User: The target is bacterial dihydrofolate reductase.

Target sequence: MLISLIAAMTPGRAIGVGGKLPWHLPADLKRFKLITRGHTVIMGRKTFNSIGRALPNRHNFVLSRSTPNPLPADTHWFTDLPAALAAAERQGETEAFIIGGGEVYTAALPQAHKLYLTLVHQPEPPNADAWFPQWRQEQWQLTEKSSAPEMDFLTYTRQ

Starting minibinder: MKVKFDKLDEILEYIEEDEEFMWYMFFMFRKKGVKNYEELIKFSKENPKEAIKKAKEYKRKFL

Backbone model:
């Protein structure tokens, strides 16, 4: 099973999880949907709460120390990332996507095979509260790059 | 299907079915304190004319 991280961030790696980013990027949101549709998406509880529902046409896995009662519709809850990854693999998932927040990205990065990164051409938000972890560029190969107005799409594969 | 966004019920249904539209509507109402799906639904029910206006703007720009 491939483990992939997918994120949109500033050049300074701000992701704004828990707070909303001050921009709307339709091309990035469409790309996110097309890449992740039909797959397992794994997120922290804060990221799930900022959405407020399961993303449609995906298997929604939420990491939390506690499980709500009742469970939000179309969600599966796990206490840690290894448990969520093992469950995705047992269900025959071919590529699981980590979609945030910063703590979950940090926990997943050592095991990740691919990074799907959107670099937004925006100034650093002065009150950013979450960041994508630094990755060691010598361990990663840029395998795809495309540009759109206001952003670049980068795909890295672990060497 | 082509949506006209003439009625609130069409907007609420499209928010549920189409995540790109949902994200747009979050962004449009971020300064009104809309933080998630539940607050978006509540705000749109309380402010149907504003929700219809923004939905028609989305249709013109992206549909």
């Amino acid at each position: 099973m491939l483990i992939s991280l997918i994120a949109a961030m500033t050049p300074g790696r701000a992701i704004g999880v828990g707070g909303k980013l001050p921009w709307h990027l339709p091309a990035d949101l469409k790309r996110f949907k097309l890449i992740t549709r039909g797959h397992t998406v794994i997120m922290g509880r804060k990221t799930f709460n900022s959405i407020g529902r399961a993303l449609p046409n995906r298997h929604n896995f939420v990491l939390s120390r506690s499980t709500p009662n009742p469970l939000p519709a179309d969600t599966h809850w796990f206490t840690d990332l290894p448990a969520a990854l093992a469950a995705a693999e047992r269900q025959g998932e071919t590529e699981a996507f980590i979609i945030g927040g910063g703590e979950v990205y940090t926990a997943a990065l050592p095991q990740a095979h691919k990074l799907y990164l959107t670099l937004v051409h925006q100034p650093e938000p002065p009150n950013a509260d979450a960041w994508f972890p630094q990755w060691r560029q010598e361990q990663w190969q840029l395998t795809e790059k495309s540009s759109a107005p206001e952003m670049d799409f980068l795909t890295y594969t672990r060497q | 299907m082509k949506v006209k966004f003439d009625k609130l019920d069409e907007i609420l249904e499209y928010i549920e079915e189409d995540e790109e539209f949902m994200w747009y509507m979050f962004f449009m109402f971020r300064k009104k304190g809309v933080k998630n799906y539940e607050e978006l639904i509540k705000f749109s029910k309380e402010n149907p004319k504003e929700a219809i206006k923004k939905a028609k703007e989305y249709k013109r720009k992206f549909l």

Advisor: All structures and binding outcomes here are computed predictions, not measurements.

User: Binder Lys35 hydrogen-bonds to target Lys20, while binder Tyr37 bonds backbone to backbone with target Ile51 and rests against Gly52 and Arg53. Is K35Q with Y37E a predicted improvement?

Advisor: No, it's a large step backward, with no reliable pose. Losing the tyrosine's packing may contribute, but either change could be responsible.

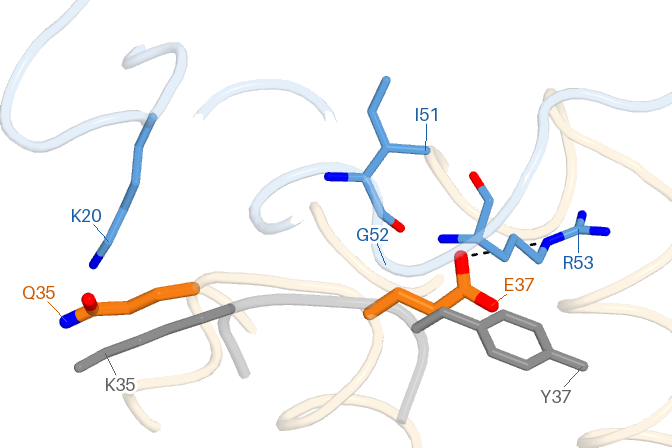
Y37E and K35Q near target Lys20, Ile51, Gly52 and Arg53, with old side chains gray, new ones orange and target residues blue. Throughout, dashed lines are the polar contacts of just the one model drawn; the text follows the consensus of the predictions, so the two can differ.

User: Binder Phe26 grazes target Ser50 and Ile51, and binder Phe27 lies against target Trp23 and His24. Is F26W with F27M predicted to bind worse?

Advisor: Yes, far worse, and its placement is uncertain. Added bulk at 26 or the missing ring at 27 might spoil the fit.

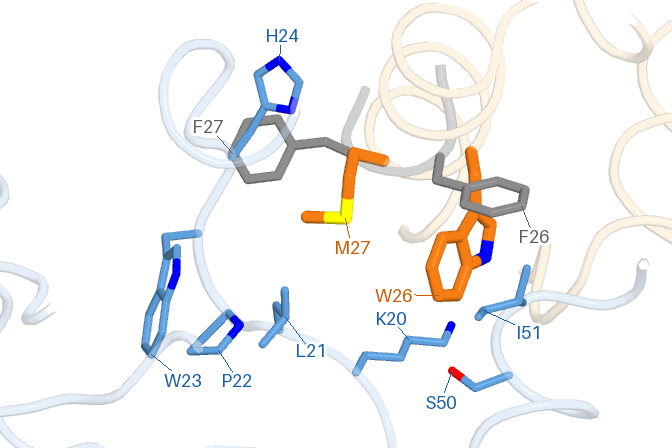
F26W and F27M near target Trp23, His24, Ser50 and Ile51.

User: Binder Tyr24 touches target His24, and binder Lys35 bonds to target Lys20. Is predicted binding better, worse or the same with Y24Q and K35R?

Advisor: Much worse, without a dependable pose. Arginine keeps the charge, so suspicion falls on the lost tyrosine ring, though neither change is isolated.

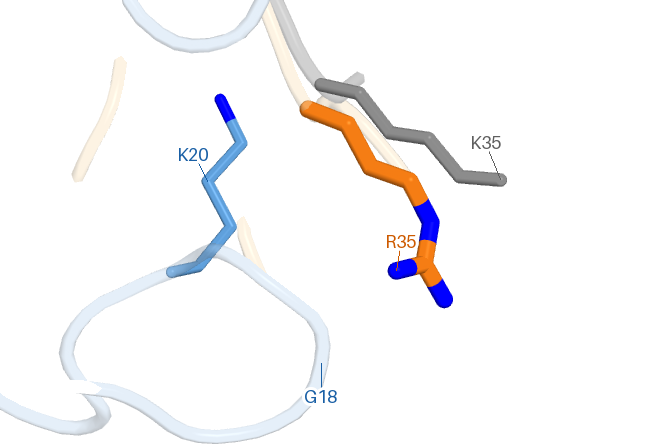
K35R near target Gly18 and Lys20.

User: Binder Asp9 has no steady contact, while Glu19 touches target Lys33 and Pro56 and salt-bridges Arg58. Would D9K with E19D make the modelled complex more or less stable?

Advisor: More stable, so this becomes the baseline. Asp19 keeps target Pro56 and Arg58, while target Lys33 now pairs with binder Asp18. That bridge may help, as may the charge reversal at 9.

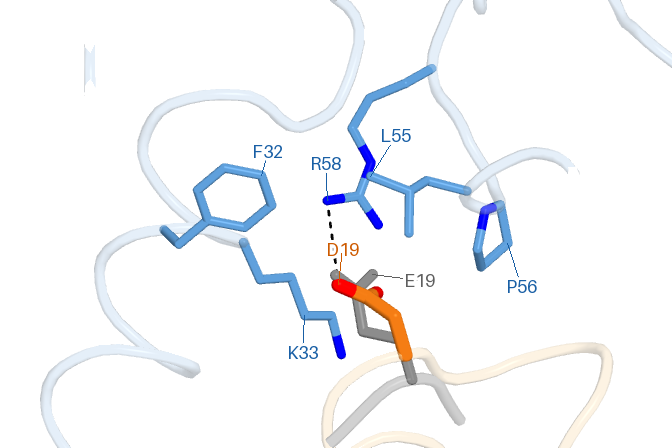
E19D near target Lys33, Pro56 and Arg58.

User: Glu38, in the binder's third helix, makes no lasting contact. Does E38M improve predicted binding?

Advisor: No, it's on par, and the baseline stays. Methionine only brushes target Gly52, probably burying too little surface to matter.

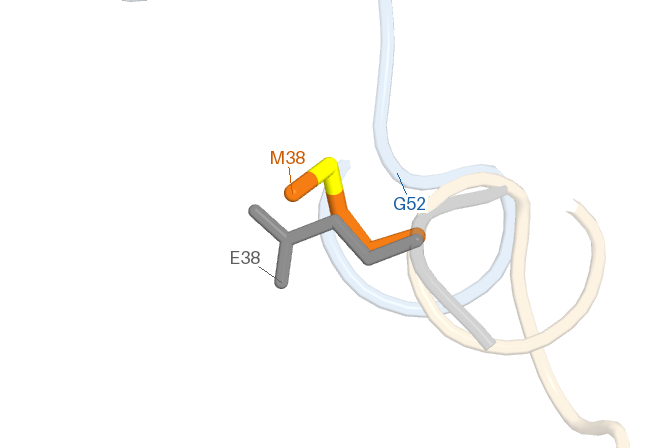
E38M beside target Gly52.

User: Binder Asp19 meets target Pro56 and Arg58, and binder Phe27 meets target Trp23 and His24. Is D19M with F27M expected to bind worse?

Advisor: Yes, far worse, with no trustworthy pose. Methionine offers neither a charge for the salt bridge nor a ring for aromatic packing, and either loss could explain it.

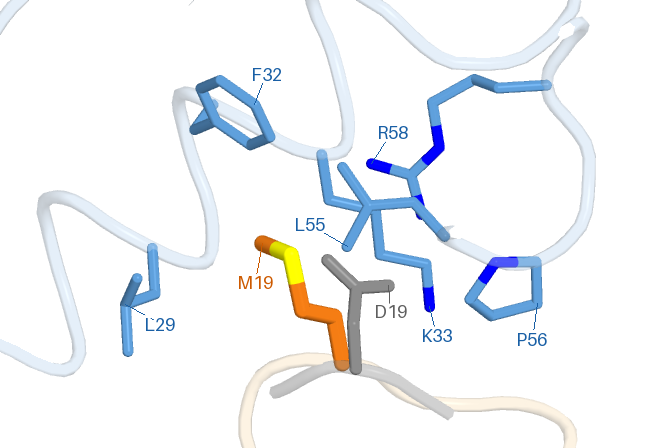
D19M near target Lys33, Pro56 and Arg58.

User: In the baseline, Phe26 on the second helix leans on target Lys20. Is F26M predicted to be better, worse or the same?

Advisor: Better, and it is carried forward. Met26 lightly touches target Lys20, Ser50 and Ile51. A flexible chain may settle between them more easily than a rigid ring.

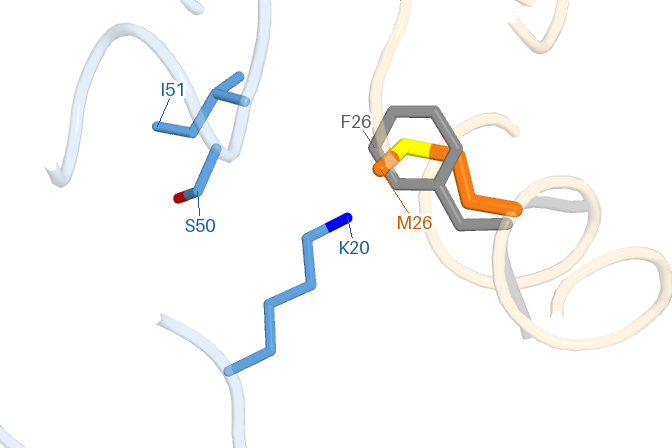
F26M near target Lys20, Ser50 and Ile51.

User: Binder Glu16 has a backbone hydrogen bond with target Arg53, and binder Phe27 covers target Trp23 and His24. Would E16G with F27E make the modelled complex more or less stable?

Advisor: Less stable. Gly16 keeps the bond, but Glu27 holds only His24. Binder Tyr24 also loses target His24, and binder Phe62 loses target Pro26. A carboxylate probably suits this aromatic patch poorly, and glycine may loosen the first helix.

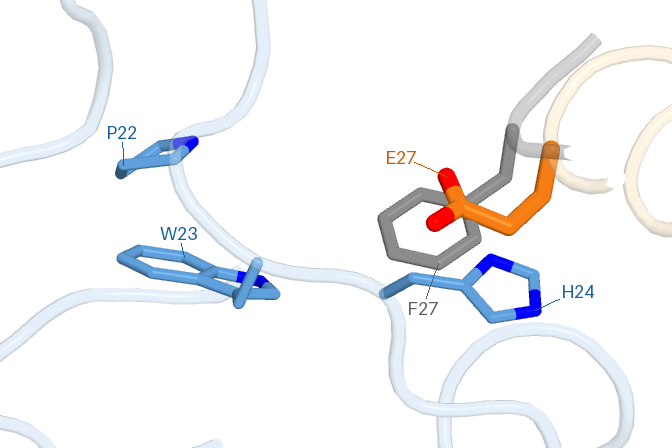
F27E near target Pro22, Trp23 and His24.

User: Binder Glu20 touches target Lys30 and salt-bridges Lys33, while binder Met22 rests on target Arg53. Is E20D with M22N a predicted improvement?

Advisor: No, it's a big step backward, and the binding mode is unresolved. Aspartate may be too short for the bridge, or asparagine too small and polar to replace methionine.

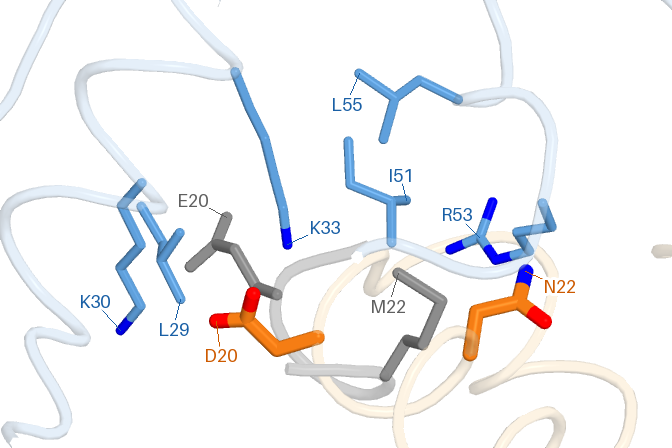
E20D and M22N near target Lys30, Lys33 and Arg53.

User: E20Q with F27T alters the glutamate facing target Lys30 and Lys33 and the ring facing target Trp23 and His24. Is predicted binding worse?

Advisor: Yes, much worse, and no convincing pose emerges. Glutamine lacks the charge and threonine the broad flat surface, so both sites plausibly suffer.

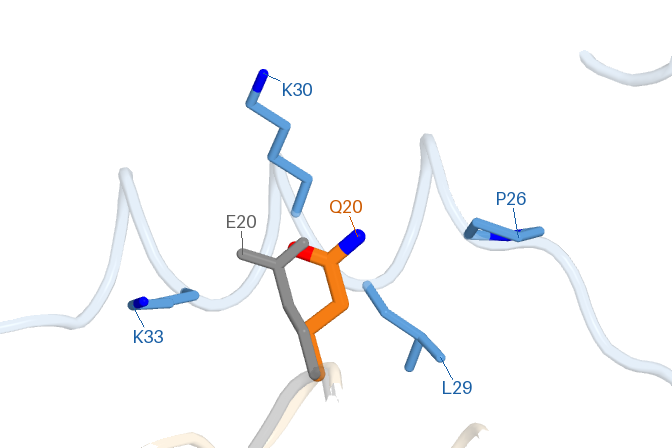
E20Q near target Pro26, Leu29, Lys30 and Lys33.

User: Binder Phe27 contacts target Trp23 and His24, and binder Glu38 now skims target Gly52. Is F27L with E38T predicted to be better, worse or the same?

Advisor: Far worse. Leu27 retains only His24, and Thr38 has no steady contact. Binder Tyr24 loses target His24, and binder Lys35 its bond to target Lys20. Hydrophobicity alone may be insufficient at 27.

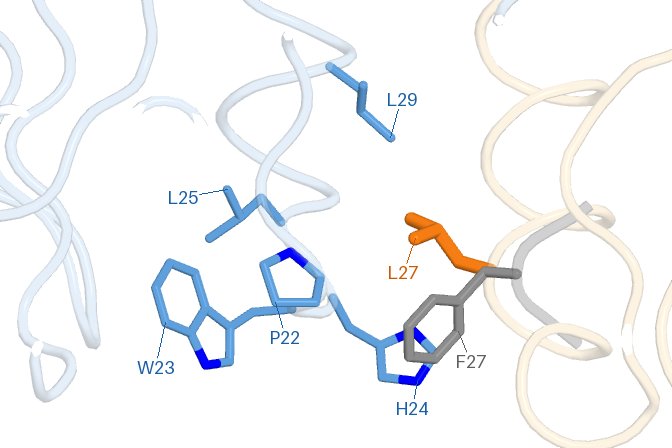
F27L near target Trp23, His24 and Leu29.

User: Binder Asp19 currently touches target Lys33 and Pro56 and pairs with Arg58. Would D19E make the modelled complex more or less stable?

Advisor: About equally stable, so Asp19 stays. Glutamate keeps those contacts. Binder Trp23 gains target Leu55, and binder Asn36 gains target Asn49 and Gly52, but the binder's Asp18 bridge disappears. These shifts may cancel, leaving either acid suitable.

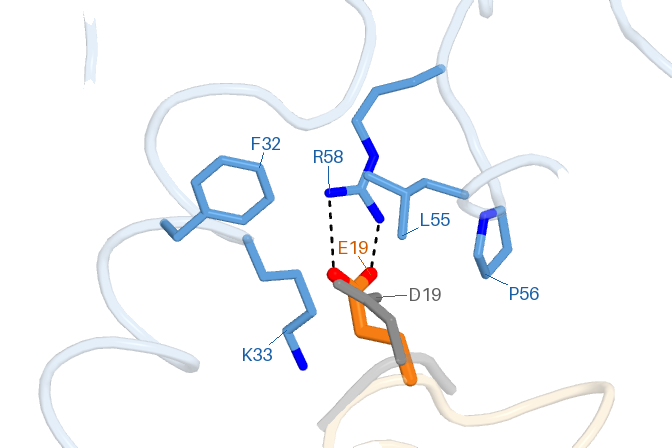
D19E near target Lys33, Pro56 and Arg58.

User: Binder Glu38 just reaches target Gly52, and binder Glu39 has no stable contact. Does E38M with E39D improve predicted binding?

Advisor: Yes, and both join the baseline. Met38 still only grazes Gly52, and Asp39 gains no partner, so contacts don't explain the gain. E38M alone is neutral on an earlier baseline, hinting at Asp39 or the combination.

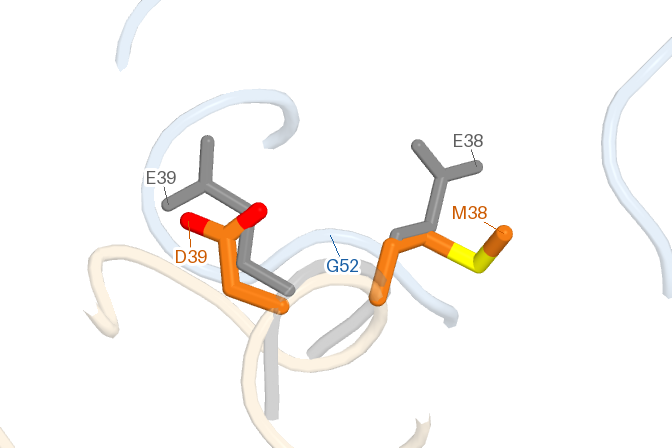
E38M and E39D near target Gly52.

User: Binder Trp23 nestles against target Leu29, Ile51 and Leu55, and binder Lys35 bonds to target Lys20. Is W23I with K35S predicted to bind worse?

Advisor: Yes, far worse. Ser35 preserves the backbone bond, but Ile23 reaches only Leu29. Binder Glu20 gains target Leu29, while binder Asp19 loses target Lys33. Isoleucine seems too small to span this hydrophobic patch.

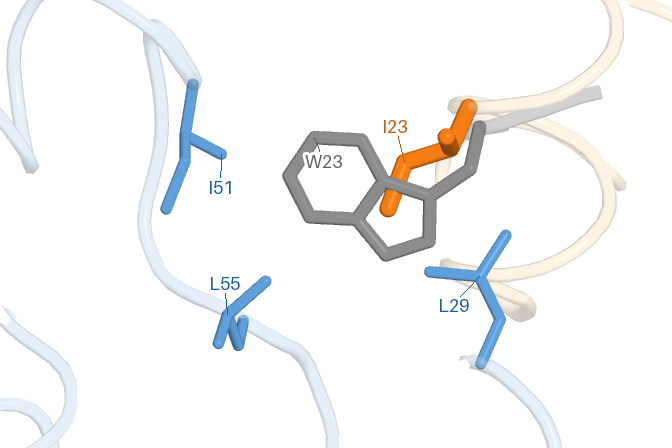
W23I near target Leu29, Ile51 and Leu55.

User: Binder Glu20 engages target Lys30 and Lys33, and binder Phe27 sits on target Trp23 and His24. Is predicted binding better, worse or the same with E20M and F27L?

Advisor: Much worse. Met20 touches target Pro26, Leu29, Lys30 and Lys33 but forms no salt bridge. Leu27 misses target Trp23, and binder Tyr24 loses target His24. Broader packing apparently cannot offset these losses, even with a new bridge from binder Glu16 to target Arg53.

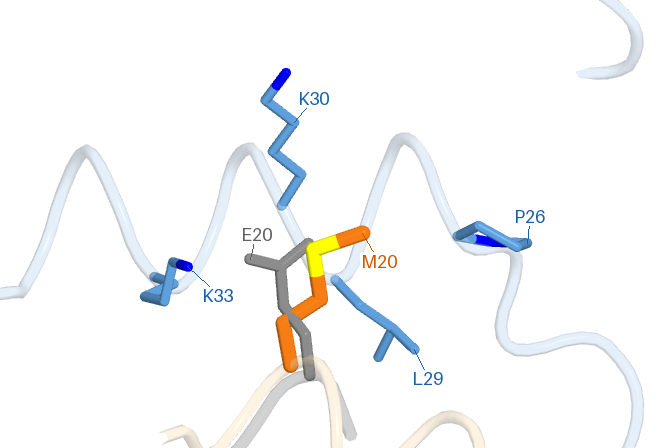
E20M near target Pro26, Leu29, Lys30 and Lys33.

User: Binder Glu20 bridges to target Lys33, and binder Tyr37 lines the target's Ile51 to Arg53 stretch. Would E20D with Y37E make the modelled complex more or less stable?

Advisor: Far less stable, with no credible pose. Shorter reach at 20 or lost ring packing at 37 could be the cause.

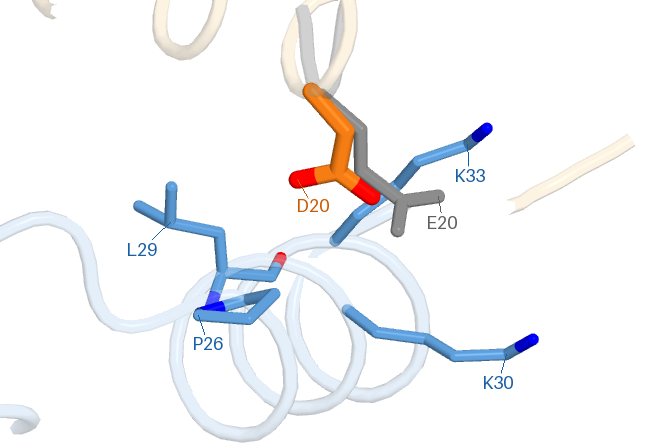
E20D, laid onto the baseline's pose, near target Lys30 and Lys33.

User: Which design comes out best, and what does this target want?

Advisor: The variant carrying D9K, E19D, F26M, E38M and E39D, predicted to bind far better than the start: MKVKFDKLKEILEYIEEDDEFMWYMMFMFRKKGVKNYMDLIKFSKENPKEAIKKAKEYKRKFL

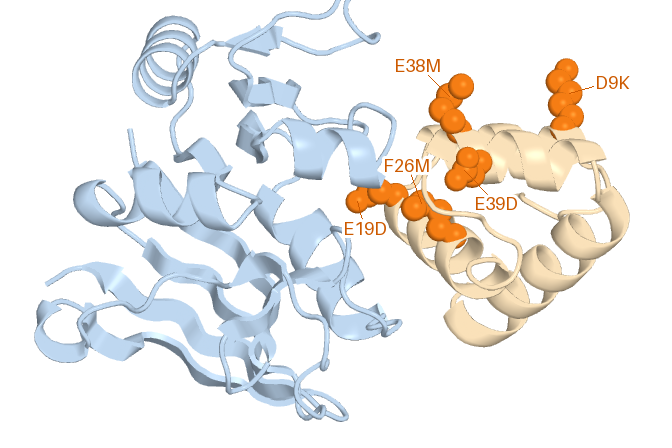
The final complex, with the target pale blue, the binder pale orange and changed side chains as orange spheres.

The predictions favor a second helix that combines aromatic rings with acids. Binder Trp23 spans target Leu29, Ile51 and Leu55, binder Phe27 covers target Trp23 and His24, and binder Tyr24 and Phe62 also meet that histidine. Either acid at 19 pairs with target Arg58, while binder Asp18 and Glu20 pair with target Lys33. Methionine is preferred over phenylalanine at 26.

Around this core, binder Met22 and Tyr37 rest against target Arg53, and binder Ile15, Glu16, Lys35 and Tyr37 supply backbone hydrogen bonds.

The predictions disfavor removing the rings at 23, 24, 27 or 37, neutralizing 19 or 20, and shortening 20 or 22. These warnings all come from paired changes, so each position's share is an inference.